# Study Guide: A Nanobody Against Listeria FliJ

The target is FliJ, a flagellar protein from Listeria, shown here as a chain that may be one domain of it. The binder is a nanobody. Every structure and outcome below is computed by a structure prediction model; none has been confirmed by experiment.

Target sequence: MKGATEMNKVDEITRQINCLSEEICETENAQHQLKRTEEALVMHFHRKKKFFNSMQIYWRTGDMANRIADRILQLQREENKTMDCLAEQQTGVRRQILALEIKEDELYRARKKAWEEDE

Starting design: QVQLVESGGGLVQAGGSLRLSCAASGSTSGAGEMGWYRQAPGKERELVAAITSRGRTDYADSVKGRFTISRDNAKNTVYLQMNSLKPEDTAVYYCNFERVLNPDNPDDVEDYWGKGTPVTVSS

In silico complex, binder last:
Amino acid sequence: MKGATEMNKVDEITRQINCLSEEICETENAQHQLKRTEEALVMHFHRKKKFFNSMQIYWRTGDMANRIADRILQLQREENKTMDCLAEQQTGVRRQILALEIKEDELYRARKKAWEEDE
Amino acid sequence: QVQLVESGGGLVQAGGSLRLSCAASGSTSGAGEMGWYRQAPGKERELVAAITSRGRTDYADSVKGRFTISRDNAKNTVYLQMNSLKPEDTAVYYCNFERVLNPDNPDDVEDYWGKGTPVTVSS
């Protein structure tokens, strides 16, 4: 009754550490997914650029050449926007992980202090 | 304020090895992420390797398998073991430390850089 009904400080902090560790793992999984997405997008834009460059060699002058050049410029703008957005997401997730690790370290120190006080 | 002091750079022949060290001093613990960046003449600074306070590592594709980053939290020091060096690795290597100041606002960061240590790999 008495000891069982009083959740001590150590047990509560341990519960918080476990919850935080799950959040870190989920956020690390998101980071890994963004890395795979980056790799796929690099390959996607590489293949598209290679295709339009080969068309540019074949169609060197005239209306078709102008249309191909416009498509290449549009592709570069699409790539820049897409990769900038991805980089912002990667930076955000990385900083979220660091913030969660700081909280985890604070909880470990608090638990150690609570153990020492219960002695 | 955190200060970062790199050491271990120098001149080495292709195929050789170097070990870079970065000691952090000041009012910080080992929390956050430490990394090595490099900048060759006329090029943008690029990430080489990073290590988090939990010990997770990340490497540039160009150095995977040849370079190893490690961290000694007790000494507030990060190391970069560089093996099988190539002339393309020639650059100034900079140590970086980044930490989140307020965990409730992850965009509120401290970002520290060393002065850099030159590495030259001759062919």

Numbering runs sequentially along each chain. The starting design is modelled against helical parts of FliJ. From CDR1, binder A31 packs on target I102, while binder E33 pairs with target R94 and packs on L98. From CDR2, binder R54 packs on target E101 and pairs with E104, and binder R56 meets target E28. CDR3 supplies the rest: binder E98 pairs with target R94 and R95, V100 and P106 pack on the same helix, P103 covers A99, I102 and K103, D104 pairs with K103, and V109 rests on R95.

In each trial, changes are made to the parent sequence, the best design so far. Try to answer before reading the prediction.

## Trial 1

V100L, N105D and D107G all fall in CDR3. In the parent sequence, binder V100 packs on target R95, L98 and A99, N105 has no steady contact, and D107 only grazes R95. Choose one label for the three changes together: beneficial, detrimental or neutral.

Prediction: Detrimental. Binding is expected to be worse, and the parent sequence stays. The model gives no dependable placement for the new side chains. Leucine is bulkier than valine, so crowding at 100 is one possible reason, but the trial cannot separate the three changes.

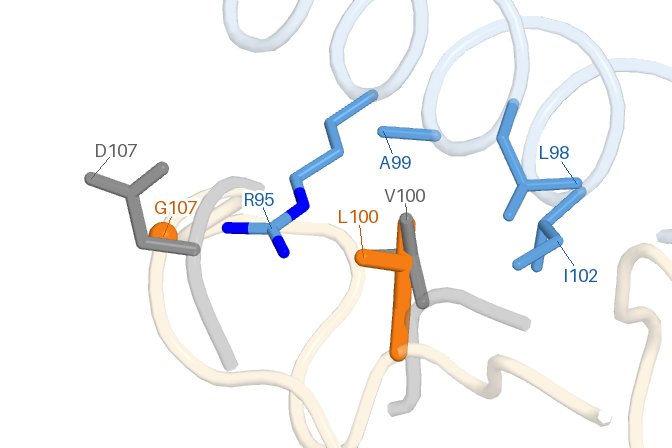
Close-up of V100L and D107G, with old side chains gray, new ones orange, and target residues R95, L98, A99 and I102 blue. Throughout, dashed lines are the polar contacts of just the one model drawn; the text counts only contacts that most of the models share.

## Trial 2

T52Y and D58M alter CDR2, and V109W alters CDR3. Binder T52 lightly touches target E101, D58 lies near K35, and V109 packs on R95. Does this set cost us anything in binding to the target?

Prediction: Yes, a great deal of binding is lost, and the parent sequence stays. No reliable arrangement emerges, so the new contacts are unknown. D58M removes a negative charge near a lysine, which may contribute, though two large aromatic residues arrive at the same time.

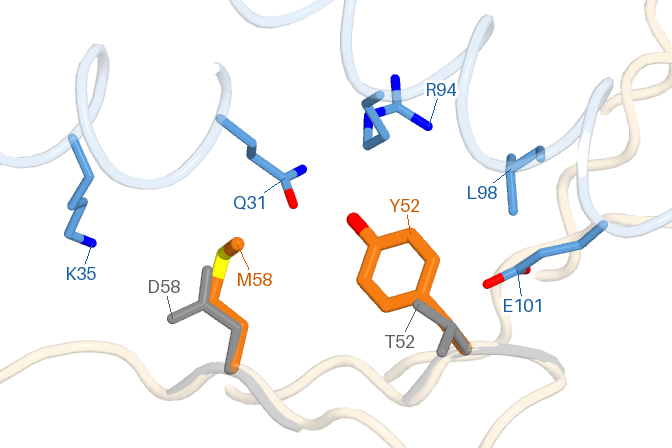
Close-up of T52Y and D58M, the variant laid onto the earlier design's pose, with target residues Q31, K35, R94, L98 and E101.

## Trial 3

R54G is in CDR2; V100F and P103A are in CDR3. Binder R54 packs on target E101 and pairs with E104. V100 packs on R95, L98 and A99, and P103 on A99, I102 and K103. Is the combination likely to be harmful to binding?

Prediction: Yes, severely harmful, and the parent sequence stays. The model cannot place the variant with confidence. Glycine has no side chain to replace arginine's charge and reach, a plausible part of the loss, but the other two changes may share the blame.

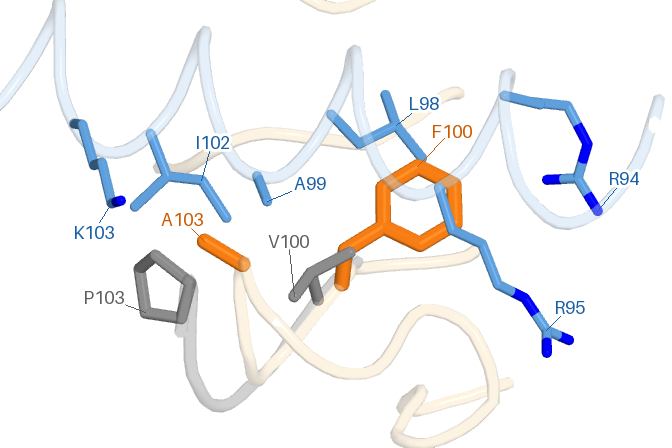
Close-up of V100F and P103A, the variant laid onto the earlier design's pose, with target residues R94, R95, L98, A99, I102 and K103.

## Trial 4

S53G and R54V sit in CDR2, and E98Q in CDR3. Binder S53 has no steady target contact, R54 packs on target E101 and pairs with E104, and E98 pairs with R94 and R95. Is it true that these changes would leave binding to the target unaffected?

Prediction: No, binding would drop sharply. The parent sequence stays. The variant's pose is too uncertain to read. Two charged side chains become neutral where the target offers opposite charges, so lost charge pairing is a reasonable inference for the set.

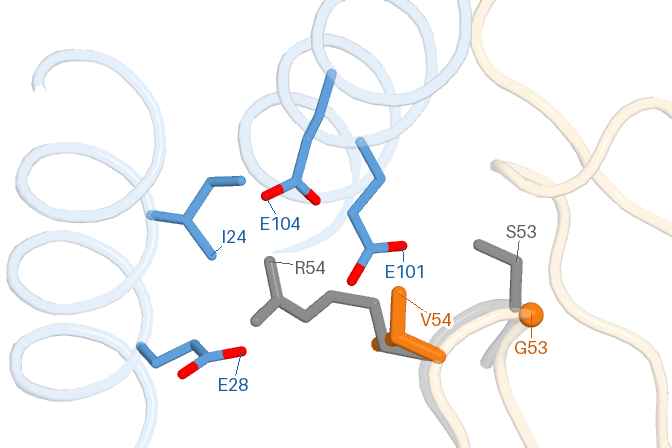
Close-up of R54V and S53G, the variant laid onto the earlier design's pose, with target residues I24, E28, E101 and E104.

## Trial 5

S53L is in CDR2; E98D and P106A are in CDR3. Binder S53 makes no steady contact, E98 pairs with target R94 and R95, and P106 packs on R95, Q96 and A99. Is binding better after these changes, or not?

Prediction: Not. It is worse, so the parent sequence stays. With no trustworthy pose, the cause remains open. E98D keeps the negative charge, while P106A trims a packing side chain and S53L adds a greasy one; any of the three could matter.

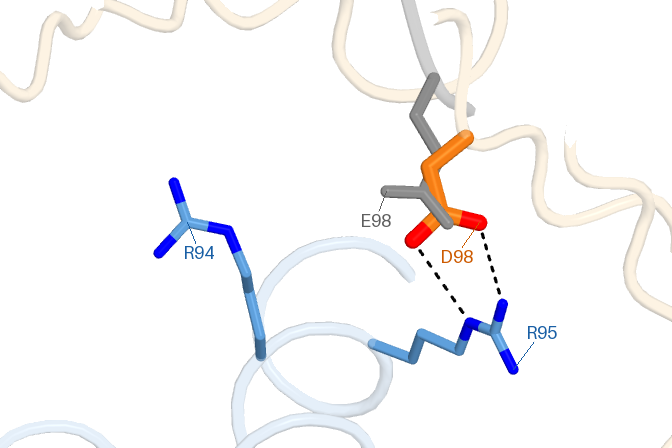
Close-up of E98D, with target residues R94 and R95.

## Trial 6

R54P changes CDR2, while P103R and D104Y change CDR3. Binder R54 packs on target E101 and pairs with E104, P103 packs on A99, I102 and K103, and D104 pairs with K103. Judge the variant: does binding to the target drop?

Prediction: No, it holds about steady, with no gain to carry forward. The parent sequence stays. The binder is modelled in a different pose: P54 packs on target A40, and R103 packs on V42 and M83, pairs with E79 and hydrogen-bonds to N80, while its backbone bonds to K49. Y104 only skims K49 and N80. The new contacts of R103 may offset those given up.

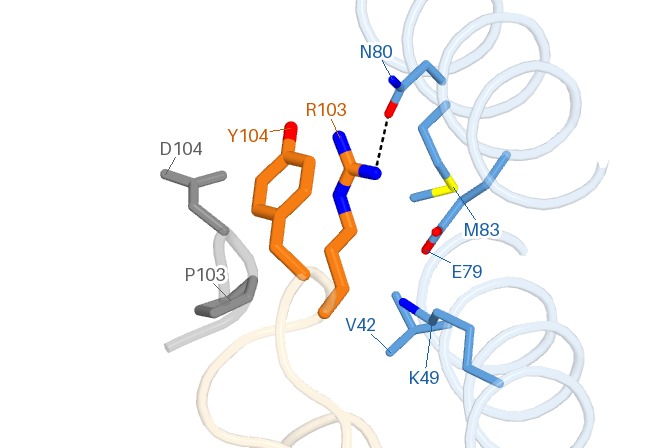
Close-up of P103R and D104Y, the old binder laid onto the new pose, with target residues V42, K49, E79, N80 and M83.

## Trial 7

G32N is in CDR1; T52S and R56K are in CDR2. Binder G32 brushes target L98, T52 lightly touches E101, and R56 packs on and pairs with E28. Choose one label for the set: beneficial, detrimental or neutral.

Prediction: Beneficial. Binding is expected to improve, and all three changes enter the parent sequence. K56 keeps the E28 pair and adds a hydrogen bond to Q31; N32 still only brushes L98, and S52 has no steady contact. Elsewhere, binder R54 gains a pair with target D105 and D58 one with R94, though E98 loses its pair with R94. The extra charge pairs may explain the gain, but no single change can claim it.

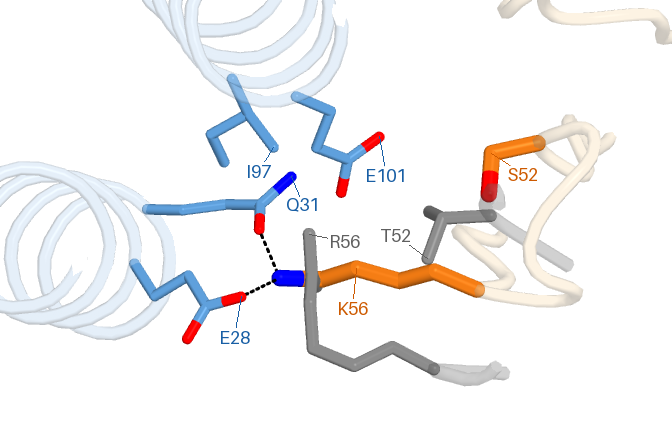
Close-up of R56K and T52S, with target residues E28, Q31, I97 and E101.

## Trial 8

R54Y is a single CDR2 change. Binder R54 packs on target E101, hydrogen-bonds to its backbone, and pairs with E104 and D105. Does R54Y cost us anything in binding to the target?

Prediction: No, it gains binding, and Y54 joins the parent sequence. Y54 gives up the charge pairs but packs on target L98, E101, I102 and D105. Its aromatic ring probably suits the nonpolar L98 and I102 better than a charged chain does. Nearby, binder E33 now packs on R94 and K56 on I97.

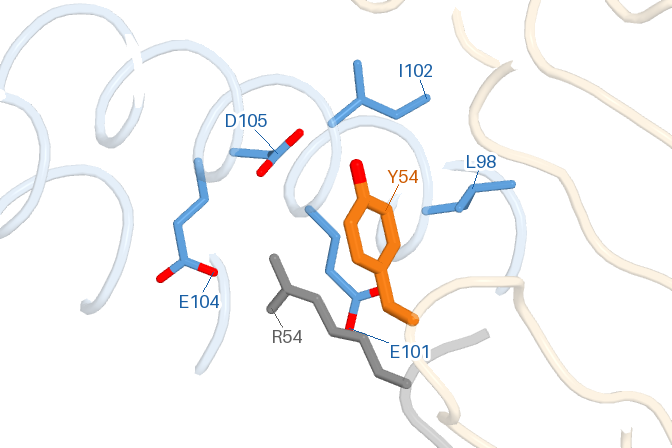
Close-up of R54Y, with target residues L98, E101, I102, E104 and D105.

## Trial 9

Y54R, K56R and D58N all alter CDR2. Binder Y54 packs on target L98, E101, I102 and D105; K56 pairs with E28 and packs on I97; D58 pairs with K35 and R94. Is the set likely to be harmful to binding?

Prediction: Yes, severely harmful. The parent sequence stays. In a shifted pose, R54 pairs with target E104 and D105, and R56 packs on I24 and E28 and pairs with E104. N58 instead meets N29 and H32. Asparagine lacks the charge to pair with K35 and R94, a likely contributor, though the three changes remain entangled.

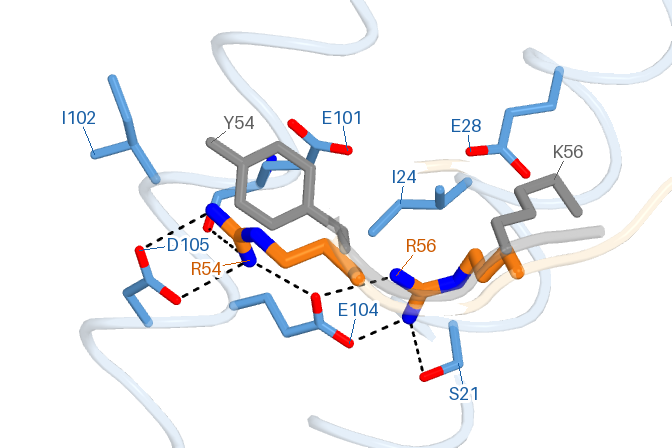
Close-up of K56R and Y54R, the old binder laid onto the new pose, with target residues S21, I24, E28, E101, I102, E104 and D105.

## Trial 10

K56R and D58Y are in CDR2, and E98D is in CDR3. Binder K56 pairs with target E28 and packs on I97, D58 pairs with K35 and R94, and E98 pairs with R95. Is it true that these changes would leave binding to the target unaffected?

Prediction: No, binding would rise, and all three changes are carried forward. R56 pairs with both target E28 and E101, Y58 packs on Q31 and R94, and D98 keeps the R95 pair. Binder D61 now pairs with K35, which may compensate for the charge lost at 58. The gain belongs to the set.

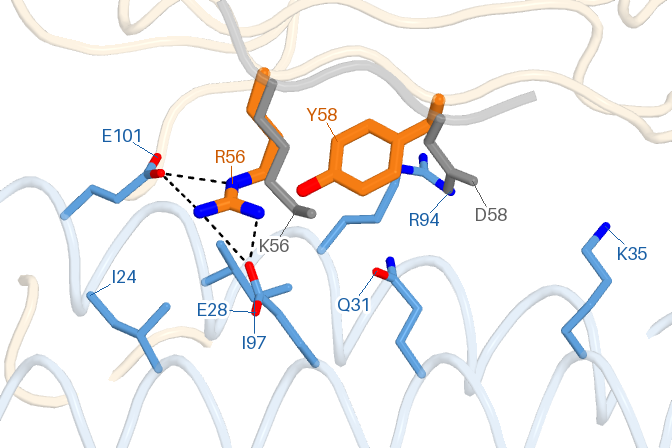
Close-up of K56R and D58Y, with target residues I24, E28, Q31, K35, R94, I97 and E101.

## Trial 11

Y54E is in CDR2; D98N and D111G are in CDR3. Binder Y54 packs on target L98, E101, I102 and D105, D98 pairs with R95, and D111 barely reaches R95. Is binding better after these changes, or not?

Prediction: Not. It is far worse, and the parent sequence stays. No firm pose is available. Glutamate would bring negative charge toward target E101 and D105, while asparagine cannot replace the charge facing R95; both are plausible causes.

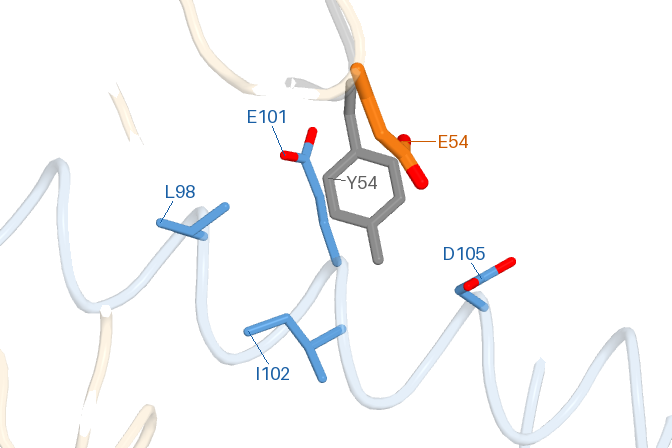
Close-up of Y54E, the variant laid onto the earlier design's pose, with target residues L98, E101, I102 and D105.

## Trial 12

E33Q is in CDR1; P103L and D104T are in CDR3. Binder E33 packs on and pairs with target R94, P103 packs on A99, I102 and K103, and D104 pairs with K103. Judge the variant: does binding to the target drop?

Prediction: Yes, it drops steeply, so the parent sequence stays. The model finds no convincing placement. Two negative charges that face basic target residues disappear, a probable part of the loss, but P103L is not separated from them.

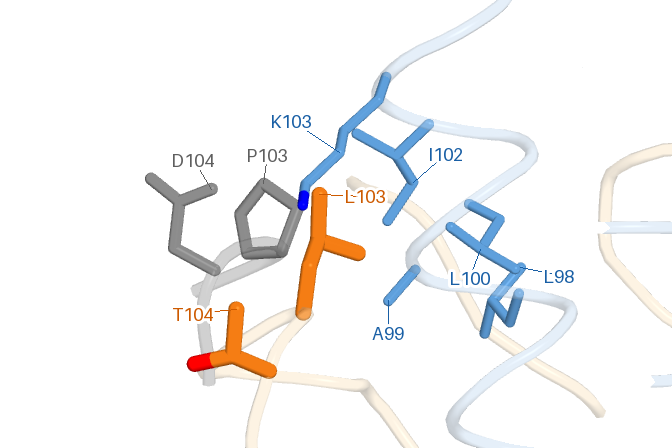
Close-up of P103L and D104T, the variant laid onto the earlier design's pose, with target residues L98, A99, L100, I102 and K103.

## Trial 13

T28V is in CDR1, Y54R in CDR2 and D98E in CDR3. Binder T28 has no steady contact, Y54 packs on target L98, E101, I102 and D105, and D98 pairs with R95. Choose one label for the set: beneficial, detrimental or neutral.

Prediction: Neutral. Binding stays about the same, and the parent sequence is kept. The pose shifts: R54 pairs with target E101, E104 and D105, and E98 pairs with K35 and R94, while V28 still touches nothing steadily. New charge pairs may make up for the lost packing.

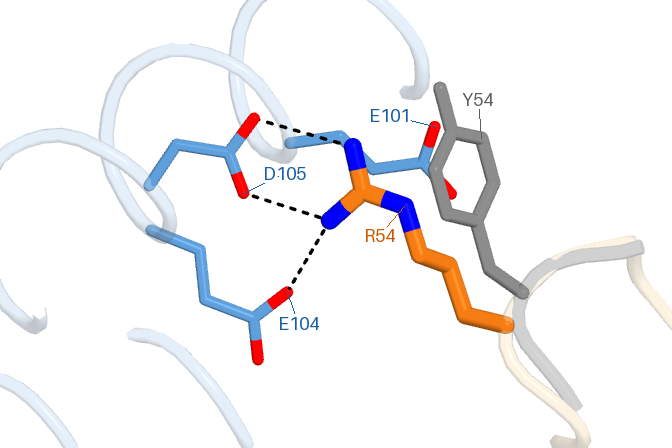
Close-up of Y54R, the old binder laid onto the new pose, with target residues E101, E104 and D105.

## Trial 14

P103M is a single CDR3 change. Binder P103 packs on target A99, I102 and K103. Does P103M cost us anything in binding to the target?

Prediction: Yes, binding falls heavily, and the parent sequence stays. No secure pose is found. Methionine is also nonpolar, so polarity does not explain the loss; proline's rigidity may matter here, but the contacts cannot show it.

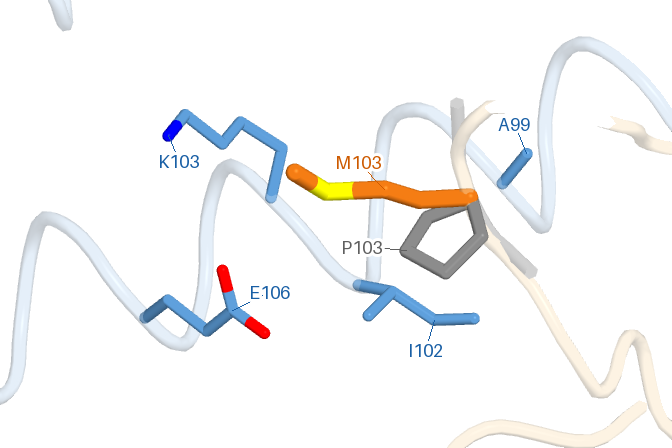
Close-up of P103M, with target residues A99, I102, K103 and E106.

## Trial 15

D104T is a single CDR3 change. Binder D104 pairs with target K103. Is D104T likely to be harmful to binding?

Prediction: Yes, likely harmful, and the parent sequence stays. In a different pose, T104 packs on target T37 instead. Threonine has no charge with which to pair with K103, the simplest inferred reason.

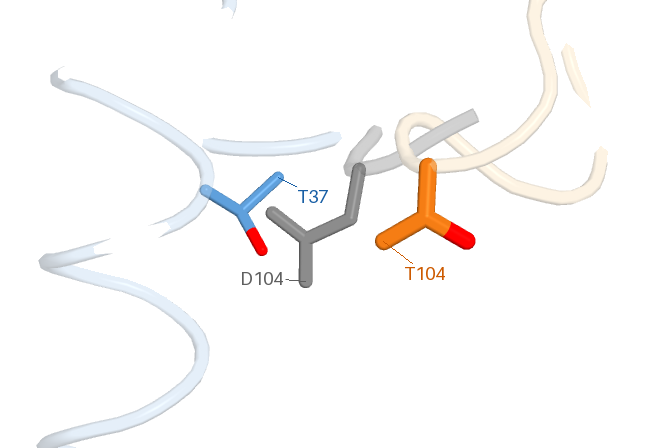
Close-up of D104T, the old binder laid onto the new pose, with target residue T37.

## What this target wants from a binder

The best design overall is the parent sequence set in trial 10, predicted to bind far better than the start, with a confidently modelled interface. It differs from the start by G32N, T52S, R54Y, D58Y and E98D; position 56 is arginine again.

Final design: QVQLVESGGGLVQAGGSLRLSCAASGSTSGANEMGWYRQAPGKERELVAAISSYGRTYYADSVKGRFTISRDNAKNTVYLQMNSLKPEDTAVYYCNFDRVLNPDNPDDVEDYWGKGTPVTVSS

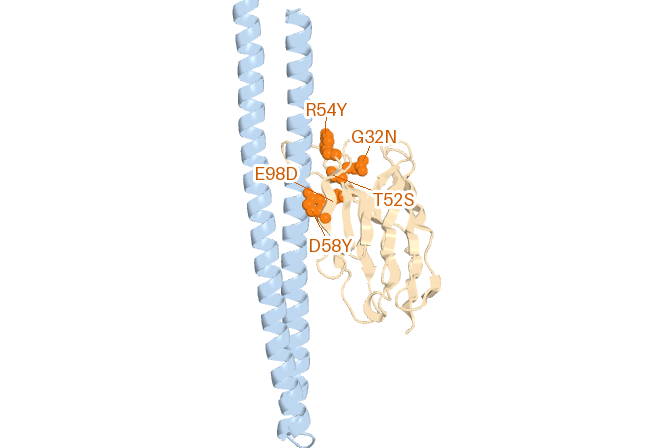
The whole final complex, with the target pale blue, the binder pale orange, and side chains that differ from the start shown as orange spheres.

The predictions favor a binder that matches a helical surface of mixed charge and greasy patches. Position 54 has the clearest lesson: tyrosine, tested alone, improves on arginine by packing around target L98 and I102. Arginine remains workable in some settings, while glycine, valine and glutamate appear only in losing sets.

Position 103 favors proline against target A99, I102 and K103. Methionine fails there alone, and alanine and leucine fail in company; arginine holds steady only in another pose. Position 104 favors aspartate facing K103, since threonine alone is worse.

Acidic side chains also suit positions 33 and 98, facing target R94 and R95. Neutral replacements there occur only in losing sets, so that advice is less certain. At 98, aspartate and glutamate both appear workable. Position 56 favors a basic residue near target E28, with lysine and arginine each part of an improving set. Tyrosine at 58 is promising beside Q31 and R94, but was never tested alone.

Avoid stripping negative charge from the binder where it faces R94, R95 or K103, placing it near E101 and D105, or replacing P103. Changes at V100, P106 and V109 also accompany losses, though none is isolated, so keeping them is the cautious choice.